# Editing a nanobody against a Micromonosporaceae Activator of HSP90 ATPase

The surface this nanobody covers combines a helical stretch rich in nonpolar side chains with neighbouring strands, loops and an acidic N-terminus. It belongs to an Activator of HSP90 ATPase from Micromonosporaceae, possibly one domain of the full protein. All structures and binding effects described here are computed predictions, not measurements.

Target: MTDEEMTFRELDIVRVFEAPRELLWRAWTDPNQICKWWGPAGMHTPRSSVEIDLRPGGTFRVTMVADADGTEYPSDMRFTRLEEPSLLEFEWDGQRGLGAGKSTITFVDLGDGRTEMTNHYAGYLTDMIQSFMVVGSNQQFDKLGKFLTPGSGRPDR

Starting nanobody: QVQLVESGGGSVQPGGSLRLSCVVSGYSISLGIYGWFRQVPGKGLEWVSGIFVVIDSTYYADSVKGRFTISQDNAKNTVYLQMNSLKPEDTAMYYCAAPDLYTGSRRGRYYWGKGTQVTVSS

Predicted starting complex, target first:
């Protein structure tokens, strides 16, 4: 039996939010906001674990913590491209069972108070890890949608 | 050292059921993700199901959705695959696997069991 090899893959996760691009940009880039929604269902992200140095080459660190038992899943990433409020890009070396990769997040104004967000992933995956990533990403974007809803505990713009 | 040991394979008729077990040692299953894979002789490896143990989140290939259920028993450090409504095309060697979560690497690495045979035939 040969080990399953990660292969290079590209995929998009596309979501529409009832919020302008500027609110989405802040939700991603303000450490006090990203900690409120980052991570799949069953995990939370402590504010103290978030380090954001918002510039090309800058640090993007978060640690997800499992609600059930406190297990920590640190992520160490770096920003590569930033075009406020329309494009946020970051990358990582292989970590936590995930191969090296890059996410490019774009925000497109739909002209009616809504934003189309695309998370474009390019990196090394197996079928199993891809399934975990797609499901987990959609769970965290569900949390992002709830965070952006008025009365959800979101700070003022 | 992480080791994965599968058991529970065997022969059944179409429509039958089997439960596979994967006992994990050297590592608490709550710290990881685990998958079941299968291989038919002369064919490539196929992912079947996965579980992210600490959040009890389960995942399935389309070919087994509705028929197979992955689960865990943290107290026994064991991951299970309940296989119902088995078909001849489910005949394969079944492997339990987990990605190495200790080190970063460009391509990642998996720990694998030795496999357990499942045969579905009339």
């Amino acid at each position: 039996m040969t080990d399953e090899e990660m292969t290079f893959r590209e995929l998009d996760i596309v979501r529409v939010f009832e919020a302008p691009r500027e609110l989405l940009w802040r939700a991603w880039t303000d450490p006090n906001q990203i900690c409120k929604w980052w991570g799949p269902a069953g995990m939370h992200t402590p504010r103290s674990s978030v380090e954001i140095d918002l510039r090309p080459g800058g640090t993007f660190r978060v640690t997800m913590v499992a609600d059930a038992d406190g297990t920590e899943y640190p992520s160490d990433m770096r920003f590569t491209r930033l075009e406020e409020p329309s494009l946020l890009e970051f990358e990582w070396d292989g970590q936590r069972g995930l191969g090296a990769g890059k996410s490019t997040i774009t925000f497109v104004d739909l002209g009616d108070g809504r934003t189309e967000m695309t998370n474009h992933y390019a990196g090394y995956l197996t079928d199993m890890i891809q399934s975990f990533m797609v499901v987990g990403s959609n769970q965290q974007f569900d949390k992002l949608g709830k965070f952006l809803t008025p009365g959800s505990g979101r700070p003022d713009r | 050292q992480v080791q994965l040991v599968e058991s529970g394979g065997g022969s059944v008729q179409p429509g039958g059921s089997l439960r596979l077990s994967c006992v994990v040692s050297g590592y608490s299953i709550s710290l990881g993700i685990y998958g079941w894979f299968r291989q038919v002789p002369g064919k490539g490896l196929e992912w079947v199901s996965g579980i992210f143990v600490v959040i009890d989140s389960t995942y399935y290939a389309d070919s087994v959705k509705g028929r197979f259920t992955i689960s865990q028993d943290n107290a026994k450090n064991t991951v299970y695959l309940q296989m119902n409504s088995l078909k001849p095309e489910d005949t394969a060697m079944y492997y339990c696997a987990a990605p190495d979560l200790y080190t970063g690497s460009r391509r990642g690495r998996y720990y694998w069991g030795k496999g357990t045979q499942v045969t579905v035939s009339s």

Numbering runs sequentially along each chain, without an antibody scheme. Initially, the binder's CDR1 and framework meet the helical stretch around target M128 and F132, CDR2 reaches across to target M43 and Y73, and CDR3 lies beside target R96 and G97. Each variant is made from the best design so far, the incumbent, and compared with it.

## P99L

Binder P99, in CDR3, rests against target G97. Against the target, P99L is predicted to make a far better binder, and the variant becomes the incumbent.

Leucine reaches target M128 and I129, probably burying nonpolar surface that proline cannot. Other contacts rearrange too: binder Y102 gains target T71, while the hydrogen bonds from binder R106 to target A100 and binder Y110 to target T126 disappear.

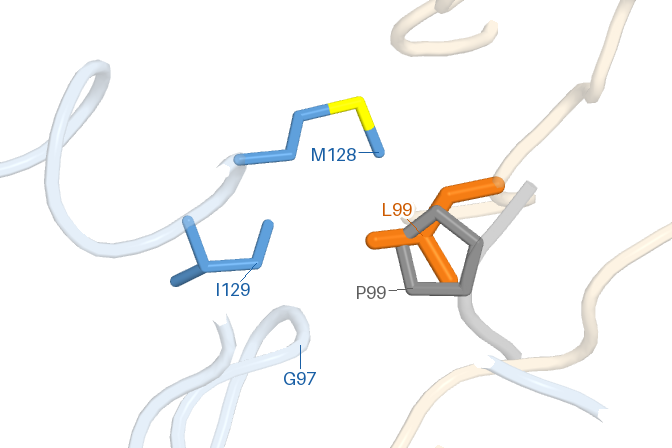
P99L is shown with target G97, M128 and I129, with the old side chain gray, the new one orange and target residues blue. The close-ups each come from a single predicted structure, whose polar contacts are dashed; only those that persist from model to model count as bonds in the text.

## G104D

Binder G104, in CDR3, has no lasting contact with the target. With G104D, the complex is expected to form about as readily, so the incumbent stands.

Aspartate only grazes target R96, although binder S105 gains a backbone hydrogen bond to that residue. The opposite charges may be too exposed to water to contribute much.

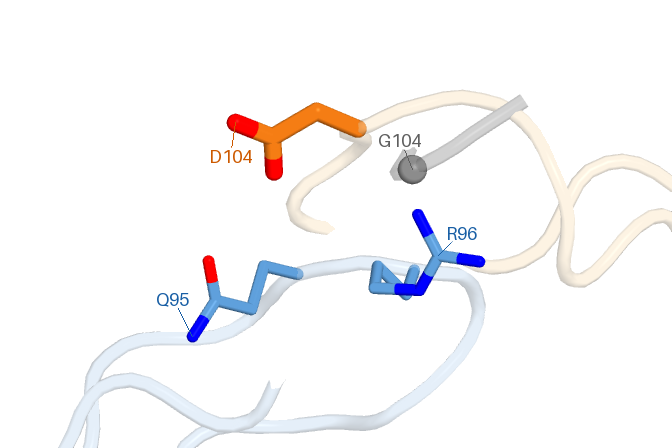
G104D is shown with target Q95 and R96.

## R106K

Binder R106, in CDR3, brushes the target loop between D93 and L98. Introduced into this binder, R106K is a roughly neutral change for predicted binding and is not kept.

Lysine lies against target G94 and forms a backbone hydrogen bond with Q95. Both side chains are long and positive, which may make them interchangeable here.

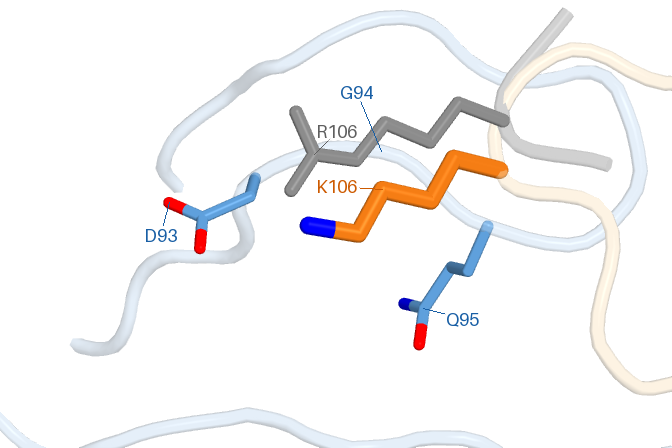
R106K is shown with target D93, G94 and Q95.

## R106G and G108I

In CDR3, binder R106 skims that same loop, and G108 lightly touches target G97. Together, R106G and G108I make for a worse binder in the model, and both are dropped.

Glycine at 106 makes no steady contact, while isoleucine meets target R96 and G97. Farther away, binder F52 loses target F132. The altered loop may disturb the central packing, but neither edit can be blamed individually.

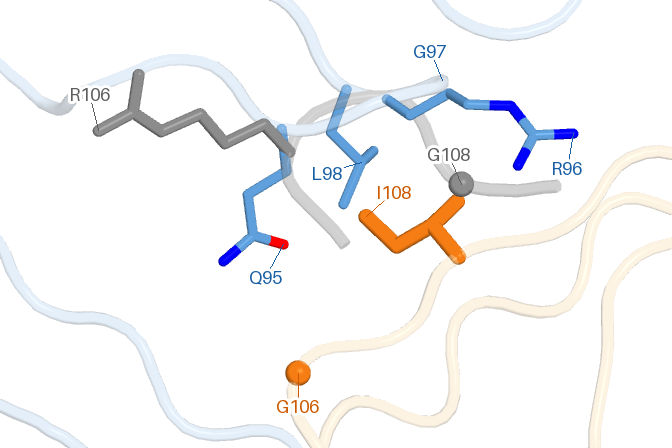
R106G and G108I are shown with target Q95, R96, G97 and L98, the old binder laid onto the new pose.

## G104D and R106K

This variant combines edits at binder G104, which lacks a steady partner, and R106, which has only glancing ones. The complex is predicted to form about as readily, leaving the incumbent in place.

D104 finds no lasting contact. K106 touches target G94 and makes backbone hydrogen bonds with Q95 and R96. Such bonds may add little because they replace bonds to water.

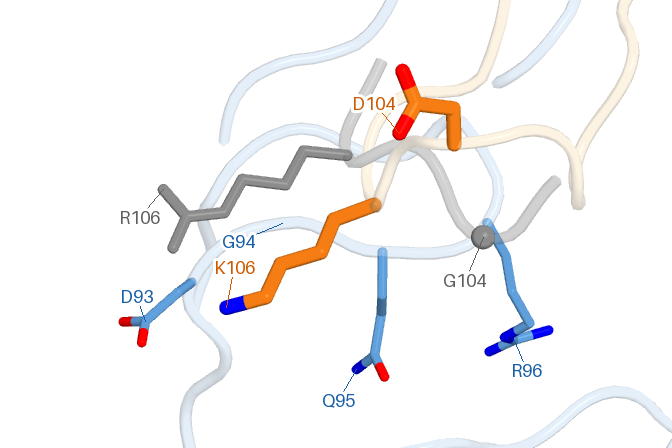
R106K and G104D are shown with target D93, G94, Q95 and R96.

## Y34M and G108P

Binder Y34, in CDR1, grazes target M128, and G108, in CDR3, grazes target G97. Introduced together, Y34M and G108P are an improvement for predicted binding, and both pass into the new incumbent.

Methionine remains marginal to target M128, whereas proline gains contact with target M6. Proline may also stiffen CDR3 and lower the cost of ordering it, though the two edits' contributions cannot be separated.

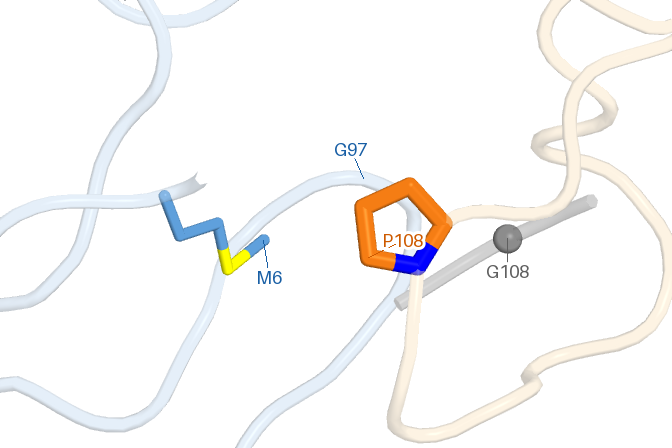
G108P is shown with target M6 and G97.

## I33Y and Y59Q

Binder I33, in CDR1, sits against target M128 and F132, while Y59, in CDR2, covers target S131, F132 and V135. I33Y with Y59Q yields a worse binder by prediction, so the incumbent stays.

Both replacements retain those partners. Tyrosine adds target I129, and glutamine hydrogen-bonds to target S131, so the contacts alone do not explain the decline. Glutamine may cover this largely nonpolar patch less well, or tyrosine may crowd position 33.

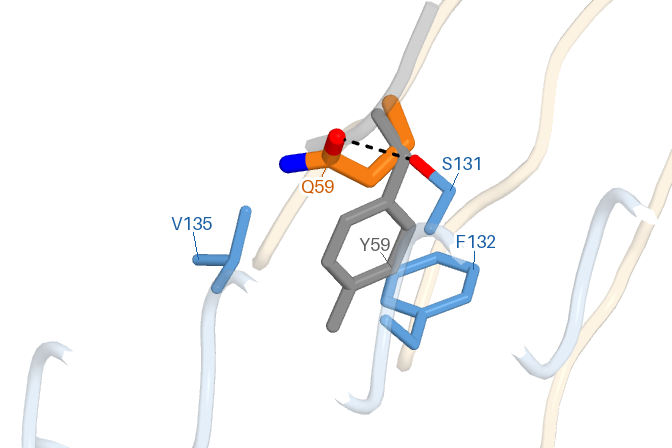
Y59Q is shown with target S131, F132 and V135.

## F52N and Y110S

Binder F52, in CDR2, contacts target M43, Y73 and F132. Binder Y110, in CDR3, touches target D3 and M128 and hydrogen-bonds to E4. If the binder undergoes F52N and Y110S, its complex is expected to form far less readily, and the pair is discarded.

The variant cannot be placed reliably on the target, so its contacts are unknown. Replacing two aromatic rings with small polar groups plausibly removes support from separate parts of the interface.

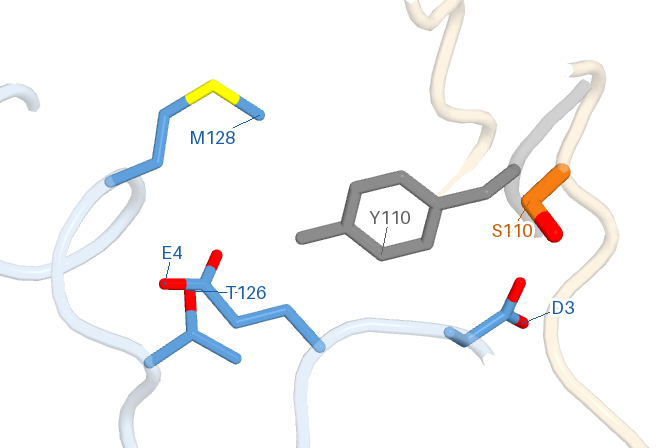
Y110S is shown with target D3, E4, T126 and M128, the variant laid onto the earlier design's pose.

## V54I and I55Y

In CDR2, binder V54 touches target A66, and I55 fits against target P40, G42 and M43. V54I with I55Y is a large setback for predicted binding, and neither is retained.

No dependable binding geometry emerges. Both edits add bulk, and tyrosine in particular may be too large to sit against the target's tight loop.

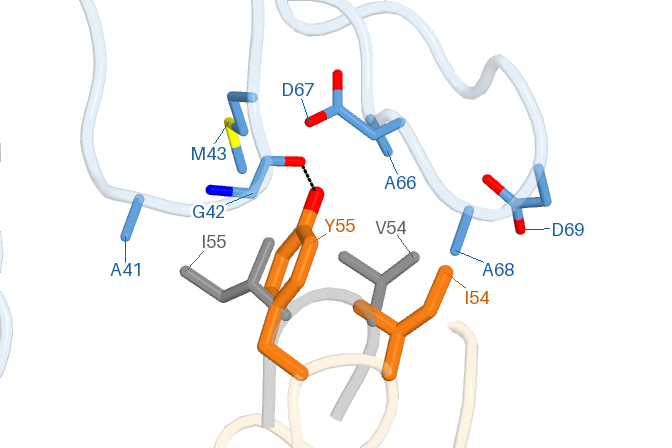
I55Y and V54I are shown with target A41 to M43 and A66 to D69.

## Y110Q

Binder Y110 bridges target D3, E4 and M128. On its own, Y110Q makes for a far worse binder in the calculation and is rejected.

Glutamine hydrogen-bonds to target T126 and still touches M128, but no longer holds D3 or E4. The whole nanobody shifts, with framework residues F37 and W47 changing partners. Tyrosine therefore seems to help fix the binding orientation, and its loss could also account for part of the F52N and Y110S result.

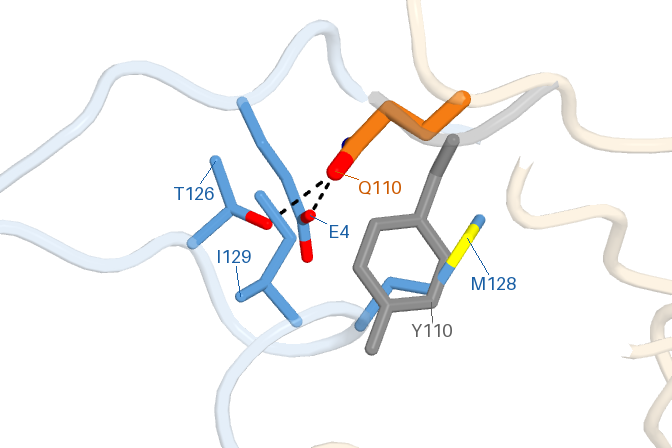
Y110Q is shown with target E4, T126, M128 and I129, the old binder laid onto the new pose.

## V54I and R106K

Binder V54 rests on target A66, while R106 skirts the loop around target G94. With V54I and R106K, the modelled complex forms about as readily, and the incumbent is unchanged.

Isoleucine extends to target A68 and D69, and lysine settles against G94, without evident benefit. Since V54I is tolerated here, I55Y is the likelier cause of the earlier CDR2 setback.

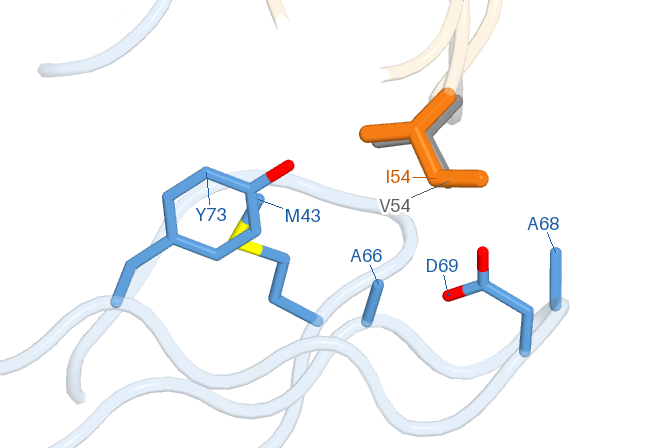
V54I is shown with target M43, A66, A68, D69 and Y73.

## I33L and Y102L

Binder I33 contacts target M128 and F132, and Y102, in CDR3, contacts target T71. Introduced into this binder, I33L and Y102L improve predicted binding, giving a new incumbent.

L33 keeps the same partners, while L102 reaches target Y73 as well as T71. Binder Y110 loses target M128, suggesting that this contact is dispensable. A closer nonpolar fit at either edited site could explain the gain.

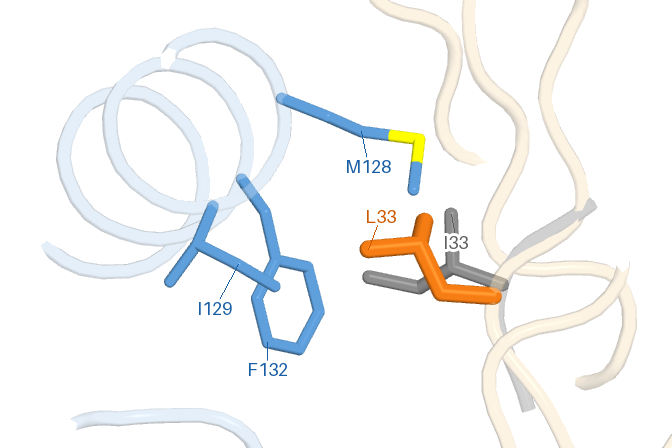
I33L is shown with target M128, I129 and F132.

## L31Y and S57A

Binder L31, in CDR1, lightly touches target T71 and Y73, and S57, in CDR2, hydrogen-bonds to target Q139. L31Y and S57A together give a worse predicted binder and are set aside.

Tyrosine makes no firmer contact than leucine, and alanine lacks the hydroxyl needed to hold target Q139. Losing that bond is a plausible cause, although a cost from L31Y cannot be excluded.

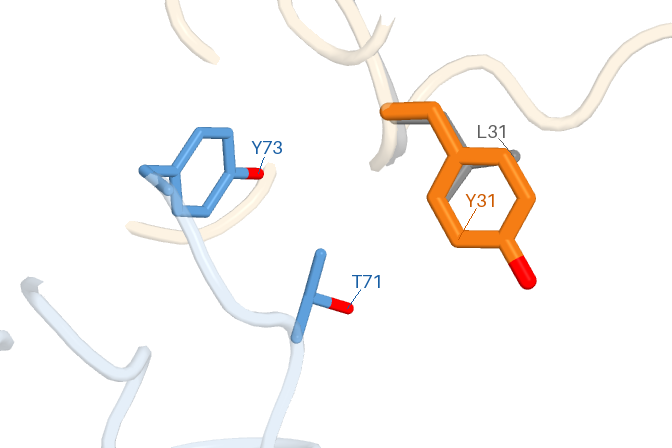
L31Y is shown with target T71 and Y73.

## L102Q

Binder L102 lies across target T71 and Y73. After L102Q, the complex should form about as readily according to the model, so leucine stays.

Glutamine exchanges that packing for a hydrogen bond to the backbone of target E72. An exposed strand can offer both kinds of interaction, and here they appear roughly equivalent.

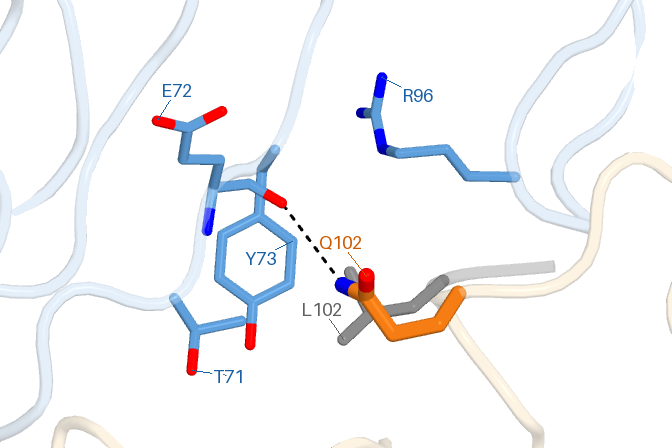
L102Q is shown with target T71, E72, Y73 and R96.

## L33W and Y110T

Binder L33 contacts target M128 and F132, while Y110 touches target D3 and hydrogen-bonds to E4. L33W with Y110T is a major setback for computed binding, and the incumbent remains.

Tryptophan meets target I129 and F132 but loses M128, and binder F52 loses target F132. Threonine only grazes target D3, without the bond to E4. Removing Y110 probably contributes, as Y110Q suggests, and tryptophan may also crowd the centre.

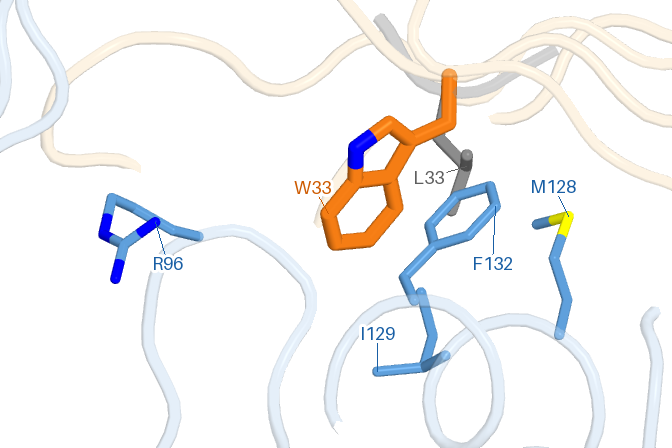
L33W is shown with target R96, M128, I129 and F132.

## What this target wants from a binder

The best design carries I33L, Y34M, P99L, Y102L and G108P. It is predicted to bind far better than the start, with a confidently modelled interface.

Final nanobody: QVQLVESGGGSVQPGGSLRLSCVVSGYSISLGLMGWFRQVPGKGLEWVSGIFVVIDSTYYADSVKGRFTISQDNAKNTVYLQMNSLKPEDTAMYYCAALDLLTGSRRPRYYWGKGTQVTVSS

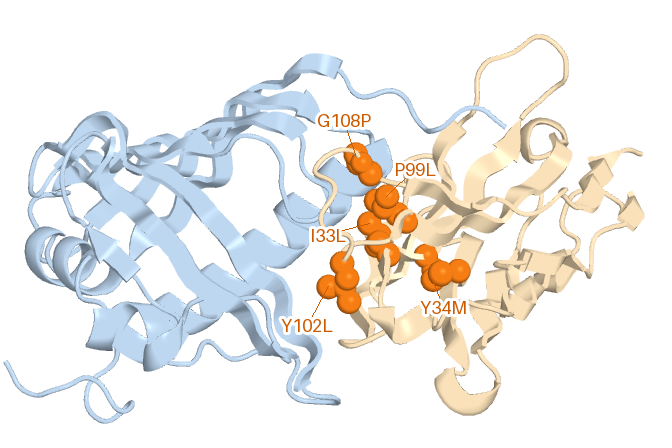
The whole final complex is shown with the target pale blue, the binder pale orange and side chains that differ from the start as orange spheres.

The predictions favor nonpolar coverage of target M128, I129 and F132. Leucine at binder position 99 is the clearest single gain, surrounded by L33 and the aromatic F37, W47, F52 and Y59. At the target's N-terminus, they favor tyrosine at binder 110, within reach of D3 and E4, alongside framework W112.

Evidence from paired edits also supports a compact nonpolar residue at binder 55 against target P40, G42 and M43, serine at 57 for target Q139, and M34 together with P108. Binder 102 accepts leucine or glutamine, while the tested edits G104D, R106K and V54I appear to offer little.

The predictions argue against replacing Y110 with a smaller polar residue and, less conclusively, against large rings at 33 or 55 and polar replacements for F52 or Y59. Added contacts or hydrogen bonds alone do not reliably improve predicted binding.